Side-chain substitutions in a minibinder against Mini-circle protein

The target is Mini-circle protein. Its site is mostly helical, centered on the stretch from Phe to Leu near the end of the chain, with other helical residues and a few loop residues around it.

Target sequence: MIDTETYLRFCDEALLGMRDLVLDLGDDLANTRPDIPGANSPFAILTHCLGVVARWASTVNLGQIVPRDREAEFLAVGAVTDLAADVDRMRTSLRGWVARTNPQAPPVNPTTGRQDWYATTQGGVLFHVYEELSQHRGHMEVTRDLLLAQARGES

Starting binder, 80 residues: MSDEEIKRRILEIILEEARGEELPEAFSVIGALLRIYIFSRAEGLEVLRRKLEAYMKRRKLGPSILEIAQRISRLILGEE

Computed backbone of the complex, before any changes:
């Protein structure tokens, strides 16, 4: 597994990229769903990412419960500046959780389900967190492009 | 094939082929390709192919990541 500081830099690339993207869009566009079935707003996508970080890096790996409502994440709306502050708080929390992670140890509060194939160790769980963040960074870029095109009357 | 099964197979490709320093770009590209698929799959394979190709051209990916993205695109199109 890569060292802690490199891991956190990779996670920050995704988190800060998405934070800056929602800030650039502003409240109205960041809280808009593209006009496509199943699409989520940039605000909701980033809110979901924060839920993913806390669930896996804290609740699953360390047994330190962080309350989560996954359905509410995809319905989230709000001020982009509040969300940016939440991102910055989450980055601080993630650093603390990663510092306490033993990559070879099993998660303290393991899950059941499909993701168990790579979540048998705390290191594997952190890889899942990183994969989700990076994937959603690309998801966010496509979502932004759609919103901007739709705002200009392009489809 | 379910969306989750496609994601799992894509993760396997990345873990086999991408270097560690390439992972940030590789996963971001996967996220984009998956969303293009989800957003465009109802519009038919030719529209989906065109949008996948336009994305890869717009990103100006390096050769290693481009090869991975092309393999993933073929998987999404049912050509792998």
């Amino acid at each position: 597994m890569i060292d802690t500081e490199t891991y956190l830099r990779f996670c920050d690339e995704a988190l800060l990229g998405m934070r800056d993207l929602v800030l650039d869009l502003g409240d109205d566009l960041a809280n808009t769903r593209p006009d496509i079935p199943g699409a989520n707003s940039p605000f909701a996508i980033l809110t979901h990412c924060l839920g993913v970080v806390a669930r896996w890096a804290s609740t699953v790996n360390l047994g330190q419960i962080v309350p989560r409502d996954r359905e509410a994440e995809f319905l989230a709306v709000g001020a982009v500046t509040d969300l940016a502050a939440d991102v910055d708080r989450m980055r601080t929390s993630l650093r603390g959780w990663v510092a306490r992670t033993n990559p070879q140890a099993p998660p303290v509060n393991p899950t059941t389900g499909r993701q168990d194939w790579y979540a048998t160790t705390q290191g594997g769980v952190l890889f899942h967190v990183y994969e989700e963040l990076s994937q959603h960074r690309g998801h966010m870029e496509v979502t932004r492009d759609l919103l901007l095109a739709q705002a200009r009357g392009e489809s | 094939m379910s969306d989750e099964e496609i994601k799992r197979r894509i993760l396997e490709i990345i873990l086999e082929e991408a270097r560690g320093e390439e992972l940030p770009e590789a996963f971001s590209v996967i996220g984009a390709l998956l969303r293009i698929y989800i957003f465009s799959r109802a519009e038919g394979l030719e529209v989906l192919r065109r949008k996948l190709e336009a994305y890869m051209k717009r990103r100006k990916l390096g050769p290693s990541i481009l090869e991975i993205a092309q393999r993933i695109s073929r998987l999404i199109l049912g050509e792998e």

All structures and outcomes here are computed, and none has been measured in an experiment.

The binder's second helix supplies much of the starting interface. Its Phe27 lies against target Phe127, Tyr130, Glu131 and Ser134, its Ala32 covers target Gly138, and its Phe39 meets a cluster of nonpolar side chains. The first and third helices add contacts of their own. Each candidate is made from, and compared with, the best design so far, called the reference.

What happens with R35T, in the binder's second helix?

Result: The substitution is predicted to be advantageous and is carried forward. Arg35 lies against target His139 and hydrogen-bonds to it. Threonine gives up that bond but touches both His139 and target Val142, which suggests that a compact, branched side chain suits this spot better than a long, charged one.

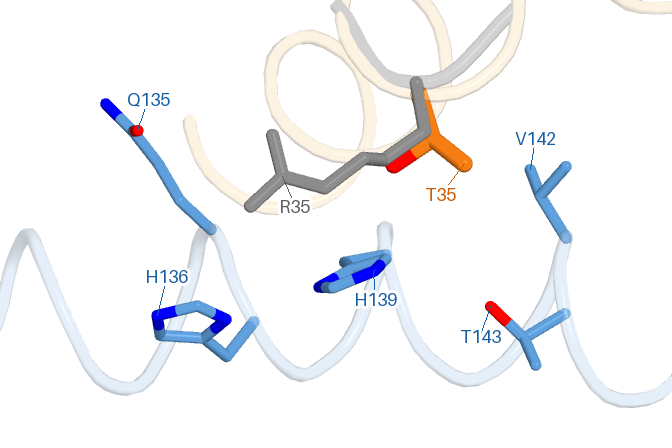
R35T near target His139 and Val142, with the old side chain gray, the new one orange and target residues blue. Here and below, any dashes link polar atoms that lie close in one sampled model; the description keeps to bonds found in a majority of the models.

How does the pair F27V/G31D, also in the second helix, fare?

Result: The candidate ranks lower and is set aside. The binder adopts a different pose. Where Phe27 touches target Phe127, Tyr130, Glu131, Ser134 and Gln135, Val27 instead meets Gly138 and Val142. Gly31 grazes target Gln135, Gly138 and His139, whereas Asp31 finds no lasting partner. The lost ring, the added charge or both could be responsible.

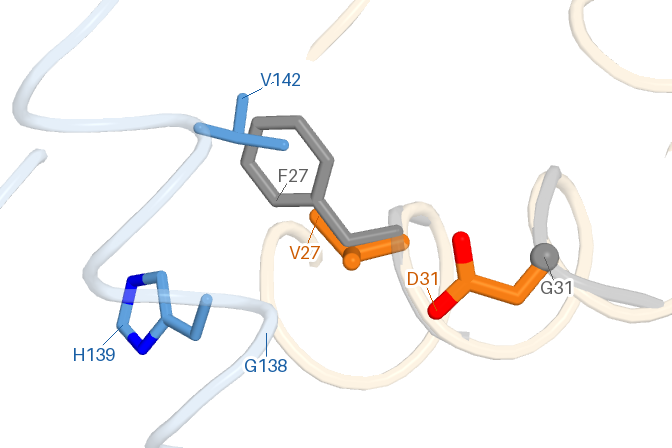
F27V/G31D with target Gly138, His139 and Val142, the old binder overlaid on the new pose.

What does A32L do opposite target Gly138?

Result: It is predicted to diminish binding, so alanine stays. Leucine keeps the Gly138 contact and adds target Val142, while binder Tyr55 gains a hydrogen bond to target Asp145. These gains do not explain the decline.

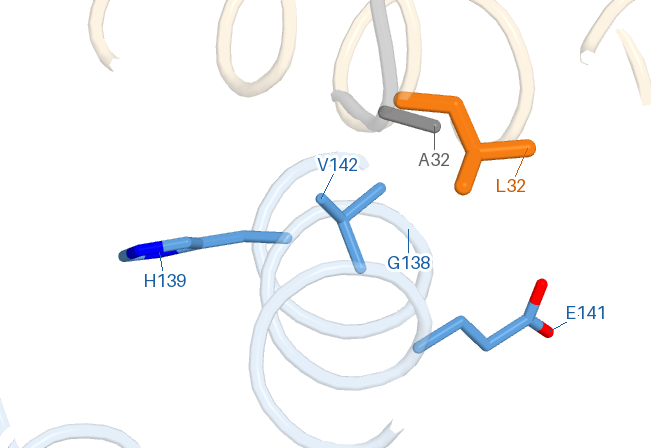
A32L beside target Gly138, Glu141 and Val142.

How does S28R, one helical turn earlier, compare?

Result: This candidate ranks higher and becomes the reference. Ser28 only brushes target Ser134, Arg137, Gly138 and Glu141, while arginine lies along Arg137 and Glu141. The added packing and the nearby acidic group plausibly outweigh the repulsion between the two arginines.

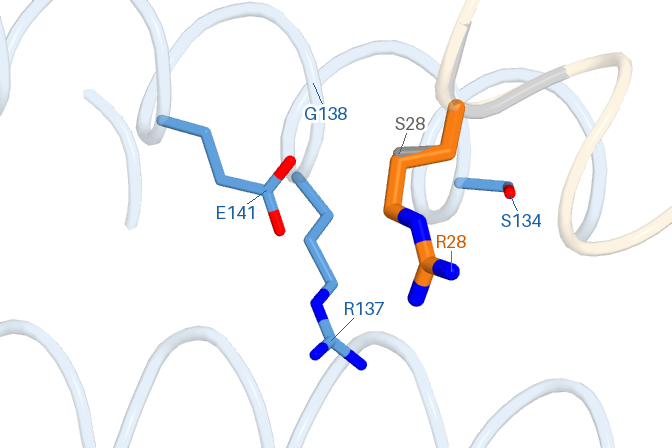
S28R with target Ser134, Arg137, Gly138 and Glu141.

What follows from R58E, a charge reversal in the binder's third helix?

Result: The change is predicted to be tolerated, and the reference stands. Arg58 makes only marginal contact with target Asp145 here, and Glu58 has no persistent partner. Binder Arg59 gains a salt bridge to target Glu141. There seems to be little at position 58 to lose.

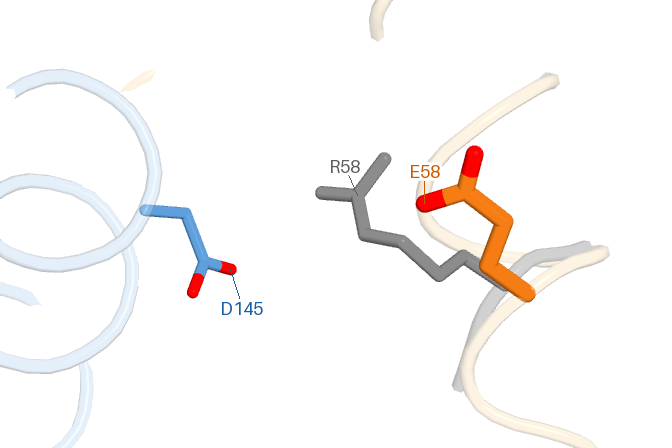
R58E and target Asp145.

What is the effect of I36V in the binder's second helix?

Result: The ranking is essentially unchanged, and isoleucine is retained. Both side chains rest on target Val142, so the extra carbon of isoleucine appears dispensable.

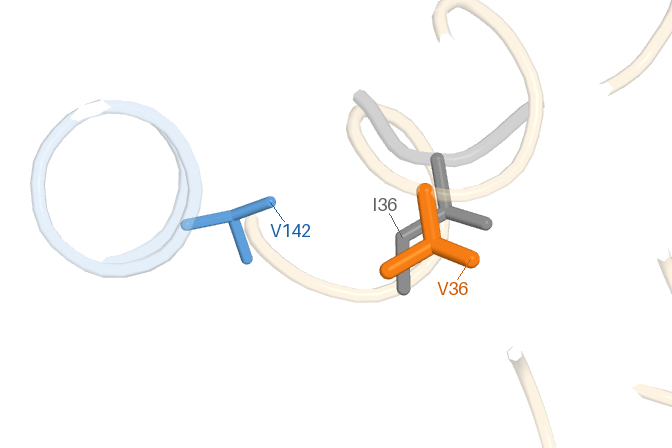
I36V next to target Val142.

How does G20V, at the start of the second helix, fare?

Result: Valine is predicted to boost binding and joins the reference. Gly20 scarcely reaches target Phe10, whereas Val20 sits against both Phe10 and target Ile2. A side chain here probably covers nonpolar surface that glycine leaves exposed.

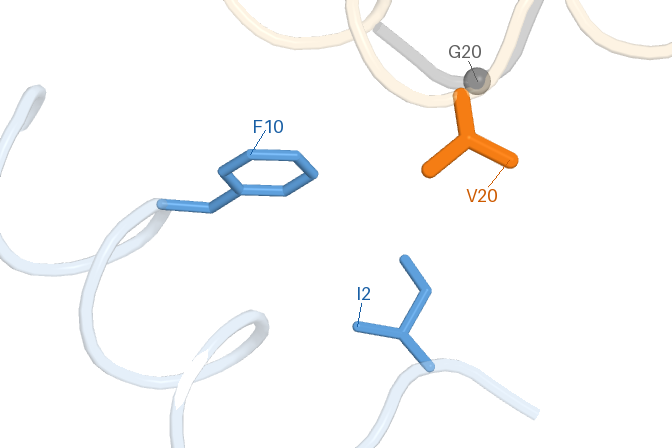
G20V with target Ile2 and Phe10.

What happens with G31R, midway along the second helix?

Result: It is predicted to be severely damaging, and glycine stays. Arginine presses against target Gln135 and His139, which Gly31 only skims. Binder Arg59 gains a salt bridge to target Glu141, but binder Pro24 leaves target Phe10 and binder Arg28 loses a backbone hydrogen bond to target Ser134. The likely explanation is that the helices approach too closely here to admit a large side chain without disturbing other contacts.

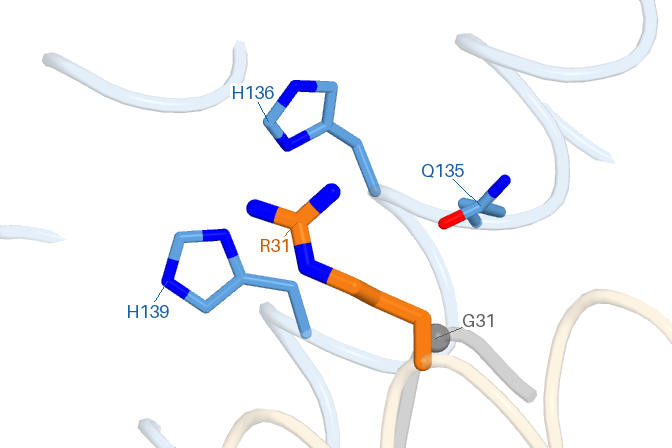
G31R near target Gln135, His136 and His139.

What does L11H do in the binder's first helix?

Result: The candidate ranks about level with the reference and is not adopted. Leu11 touches target Trp117 and Phe127. Histidine keeps Trp117 and exchanges Phe127 for a hydrogen bond to target Glu131, apparently an even trade.

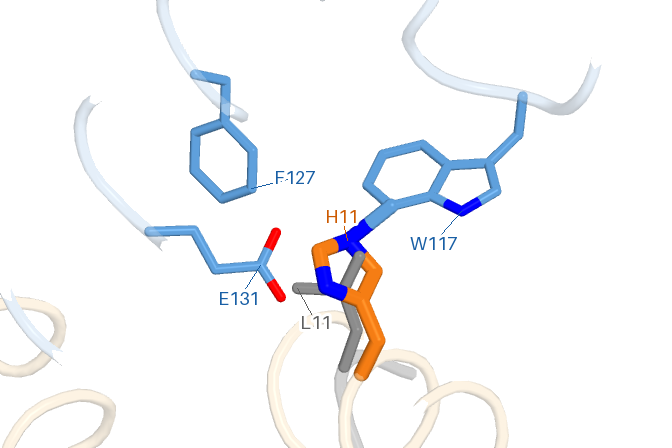
L11H with target Trp117, Phe127 and Glu131.

How does F39R, toward the end of the second helix, compare?

Result: Predicted binding diminishes, so phenylalanine remains. Binder Phe39 nestles among target Ile36, Ala39, Val142 and Leu146. Arginine keeps only target Ile36 from that group and hydrogen-bonds to target Thr143. The polar bond seems a poor replacement for a ring filling a hydrophobic patch.

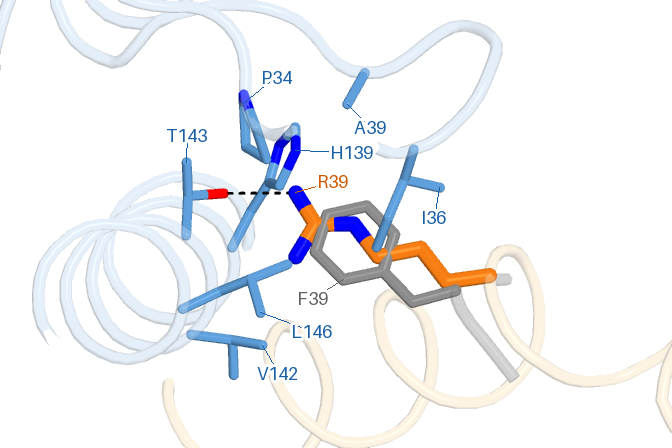
F39R among target Ile36, Ala39, Val142, Thr143 and Leu146.

What follows from P24E/G31S, both in the second helix?

Result: The candidate ranks far lower and is dropped. In the reference, Pro24 touches target Phe10 and makes a backbone hydrogen bond to target Ser134, while Gly31 passes close to the target helix. The altered binder cannot be placed reliably, so its contacts are unknown. A charge beside Phe10 or crowding at position 31 might be the cause, but the pair does not separate them.

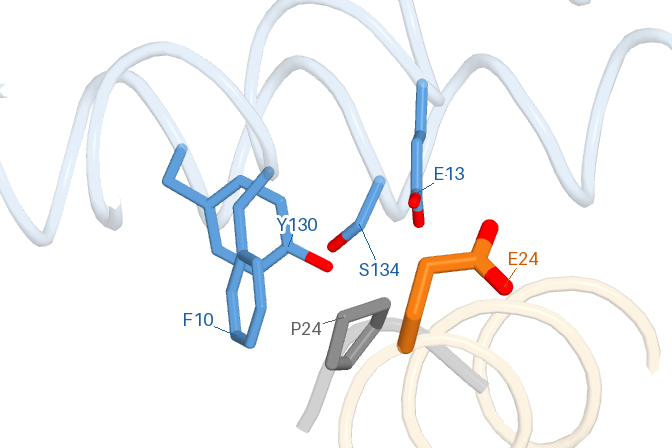
P24E with target Phe10, Glu13, Tyr130 and Ser134.

What is the effect of V20T, where the second helix begins?

Result: Threonine is predicted to be tolerated, though valine stays in the reference. Thr20 holds on to target Phe10 and loses target Ile2. The two side chains share a branched shape, which suggests that occupying this space matters more than being wholly nonpolar.

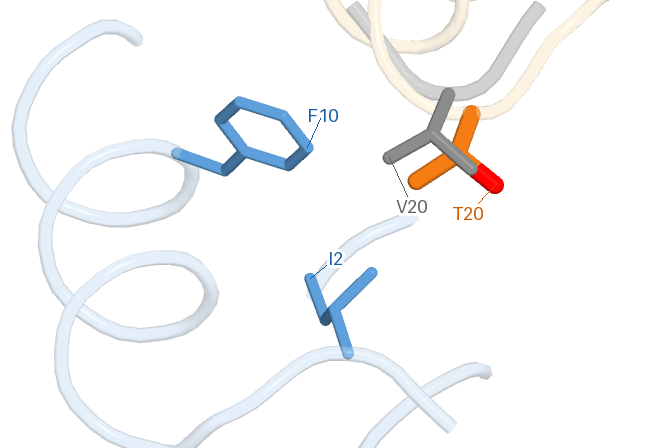
V20T beside target Ile2 and Phe10.

How does R28G, in the second helix, fare?

Result: The substitution is predicted to be damaging and is not kept. In this reference, Arg28 lies along target Arg137, forms a salt bridge with Glu141 and makes a backbone hydrogen bond to Ser134. Glycine merely grazes target Ser134 and Gly138, and binder Pro24 also loses its bond to Ser134. New contacts from binder Leu23 to target Tyr130 and binder Arg59 to target Glu141 apparently cannot make up for the reach of Arg28.

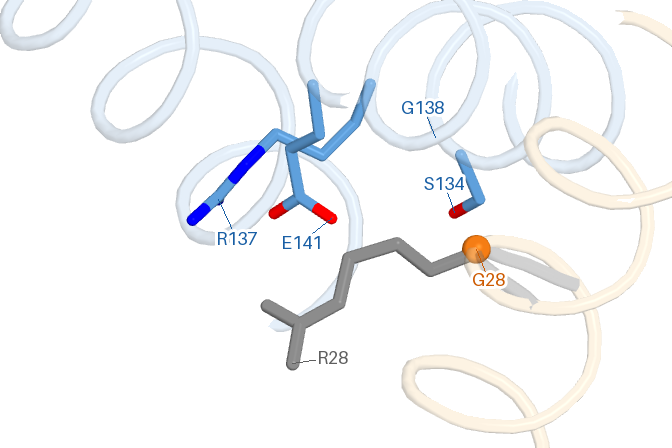
R28G with target Ser134, Arg137, Gly138 and Glu141.

What happens with A32H/R58N, spanning the second and third helices?

Result: The ranking hardly moves, and the reference is unchanged. Like alanine, His32 covers target Gly138, and it also touches Val142 and hydrogen-bonds to Glu141. Asn58 loses the faint contact of arginine with target Asp145. Meanwhile binder Phe27 parts from target Gln135, and binder Ile36 from target Val142. Gains and losses may cancel, and a larger residue at 32 is evidently not always penalized.

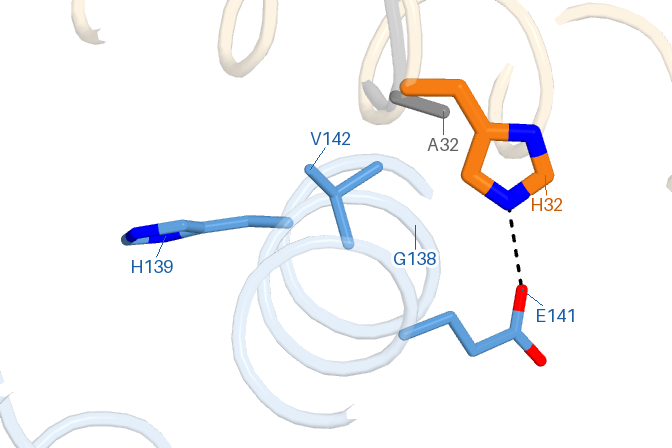
A32H near target Gly138, Glu141 and Val142.

What does L11R do in the first helix?

Result: It is predicted to be tolerated, with no gain that would displace leucine. The contacts with target Trp117 and Phe127 give way to a salt bridge with target Glu131. This position seems able to use either the aromatic surface or the acidic group next to it.

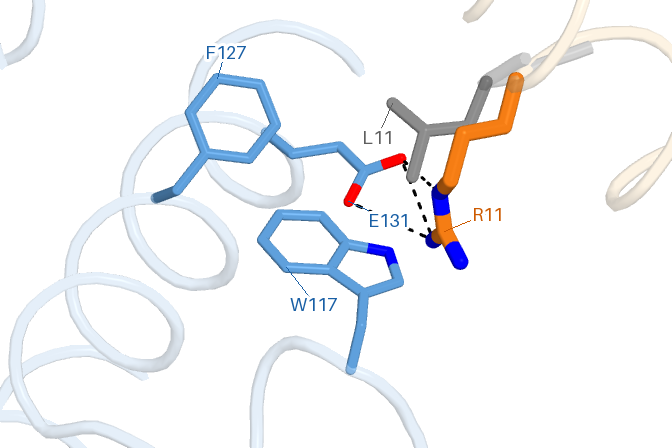
L11R with target Trp117, Phe127 and Glu131.

How does I30A, in the second helix, compare?

Result: Alanine is predicted to be advantageous and is carried forward. Ile30 has only a glancing contact with target Gln135, and Ala30 has no consistent contact at all. The interface contacts do not account for this improvement.

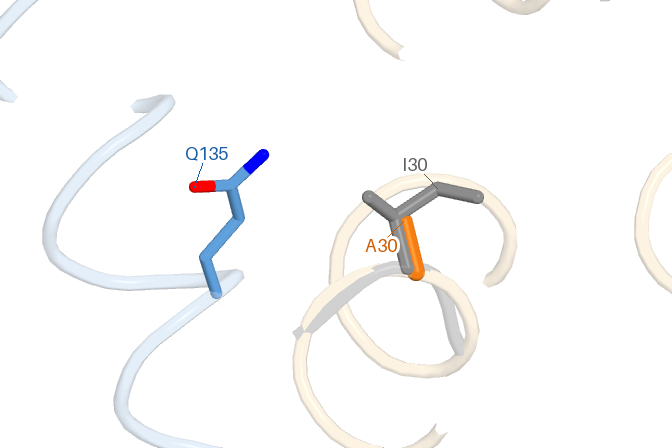
I30A and target Gln135.

What follows from A32Q/T35N, two amide side chains in the second helix?

Result: The pair is predicted to diminish binding sharply and is discarded. Gln32 keeps target Gly138, adds Val142 and hydrogen-bonds to Glu141. Asn35 touches target His139 and Val142, as threonine does. Binder Arg58 loses the salt bridge it makes to target Asp145 in this reference. The contacts hardly explain so large a drop, and neither substitution can be blamed alone.

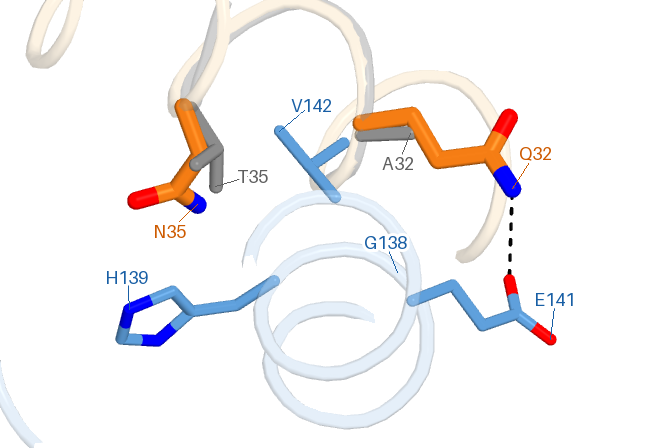
A32Q/T35N with target Gly138, His139, Glu141 and Val142.

What is the effect of L23E/L48V, in the second and third helices?

Result: The candidate ranks higher, and both substitutions enter the reference. Leu23 makes a backbone hydrogen bond to target Tyr130, and Glu23 also hydrogen-bonds to that tyrosine. Neither leucine nor valine at 48 stays in touch with the target. Binder Pro24 and Arg28 lose their backbone bonds to target Ser134, and binder Arg58 loses its salt bridge to target Asp145. The contacts leave the gain unexplained, and the credit belongs to the pair.

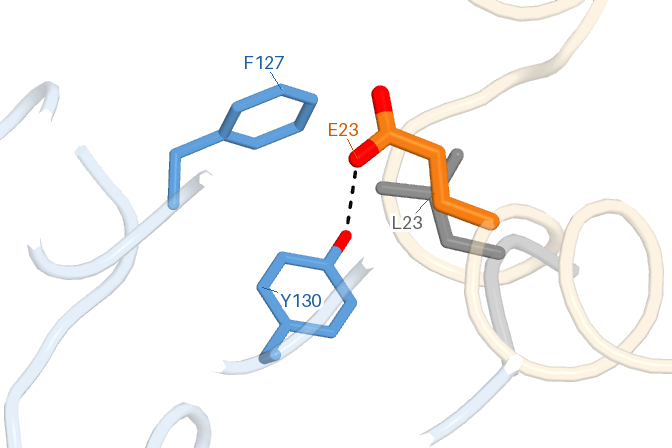
L23E beside target Phe127 and Tyr130.

How does L11H, in the first helix, fare on this reference?

Result: Histidine is again predicted to be tolerated, and leucine is kept. This time His11 retains both target Trp117 and Phe127 while touching and hydrogen-bonding to Glu131. Binder Arg28 gains packing against target Glu141, but binder Glu23 loses its bond to target Tyr130 and binder Phe27 slips off target Ser134. The changes appear to balance.

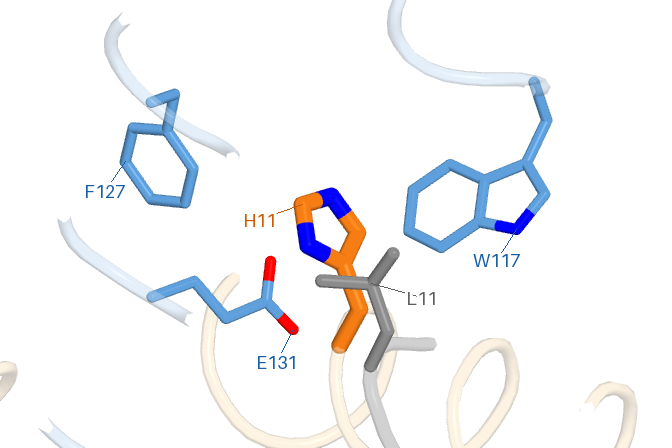
L11H near target Trp117, Phe127 and Glu131.

The best design in the series carries G20V/L23E/S28R/I30A/R35T/L48V. It ranks far higher than the start, and its interface is predicted with confidence.

Its sequence: MSDEEIKRRILEIILEEARVEEEPEAFRVAGALLTIYIFSRAEGLEVVRRKLEAYMKRRKLGPSILEIAQRISRLILGEE

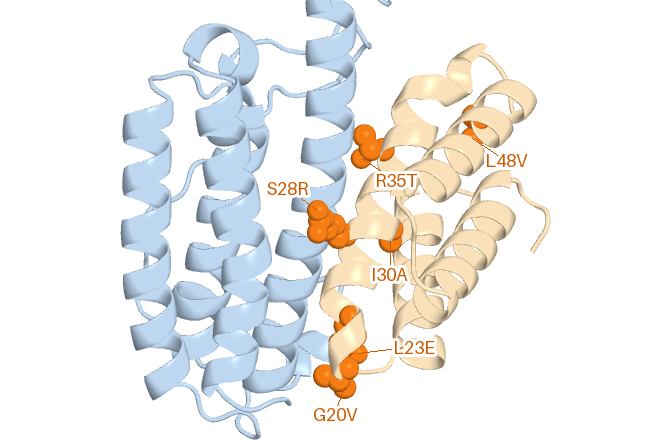
The whole final complex, with the target pale blue, the binder pale orange and side chains that differ from the start as orange spheres.

Against this target, the predictions favor a binder whose second helix carries the interface, with hydrophobic contacts at both ends. At one end, position 20 suits a small branched residue, valine or threonine, near target Ile2 and Phe10. At the other, binder Phe39 covers target Ile36, Ala39, Val142 and Leu146. Between them, the favored residues are a long arginine at 28 reaching target Glu141, a compact threonine at 35 against target His139 and Val142, and isoleucine or valine at 36. Binder Pro24 and Phe27 are worth keeping, although each is changed only as part of a pair. Ala30 and the combination of Glu23 with Val48 are also favored, for reasons the contacts do not reveal.

There is more freedom at binder position 11, which accepts leucine, histidine or arginine, and at 58, which tolerates a charge reversal. The predictions argue against replacing binder Gly31, since every candidate that does so ranks lower, though only arginine is tested alone. They also disfavor arginine at 39 and a very short residue at 28. At 32 alanine is sufficient: larger side chains add contacts, yet no candidate carrying one ranks higher.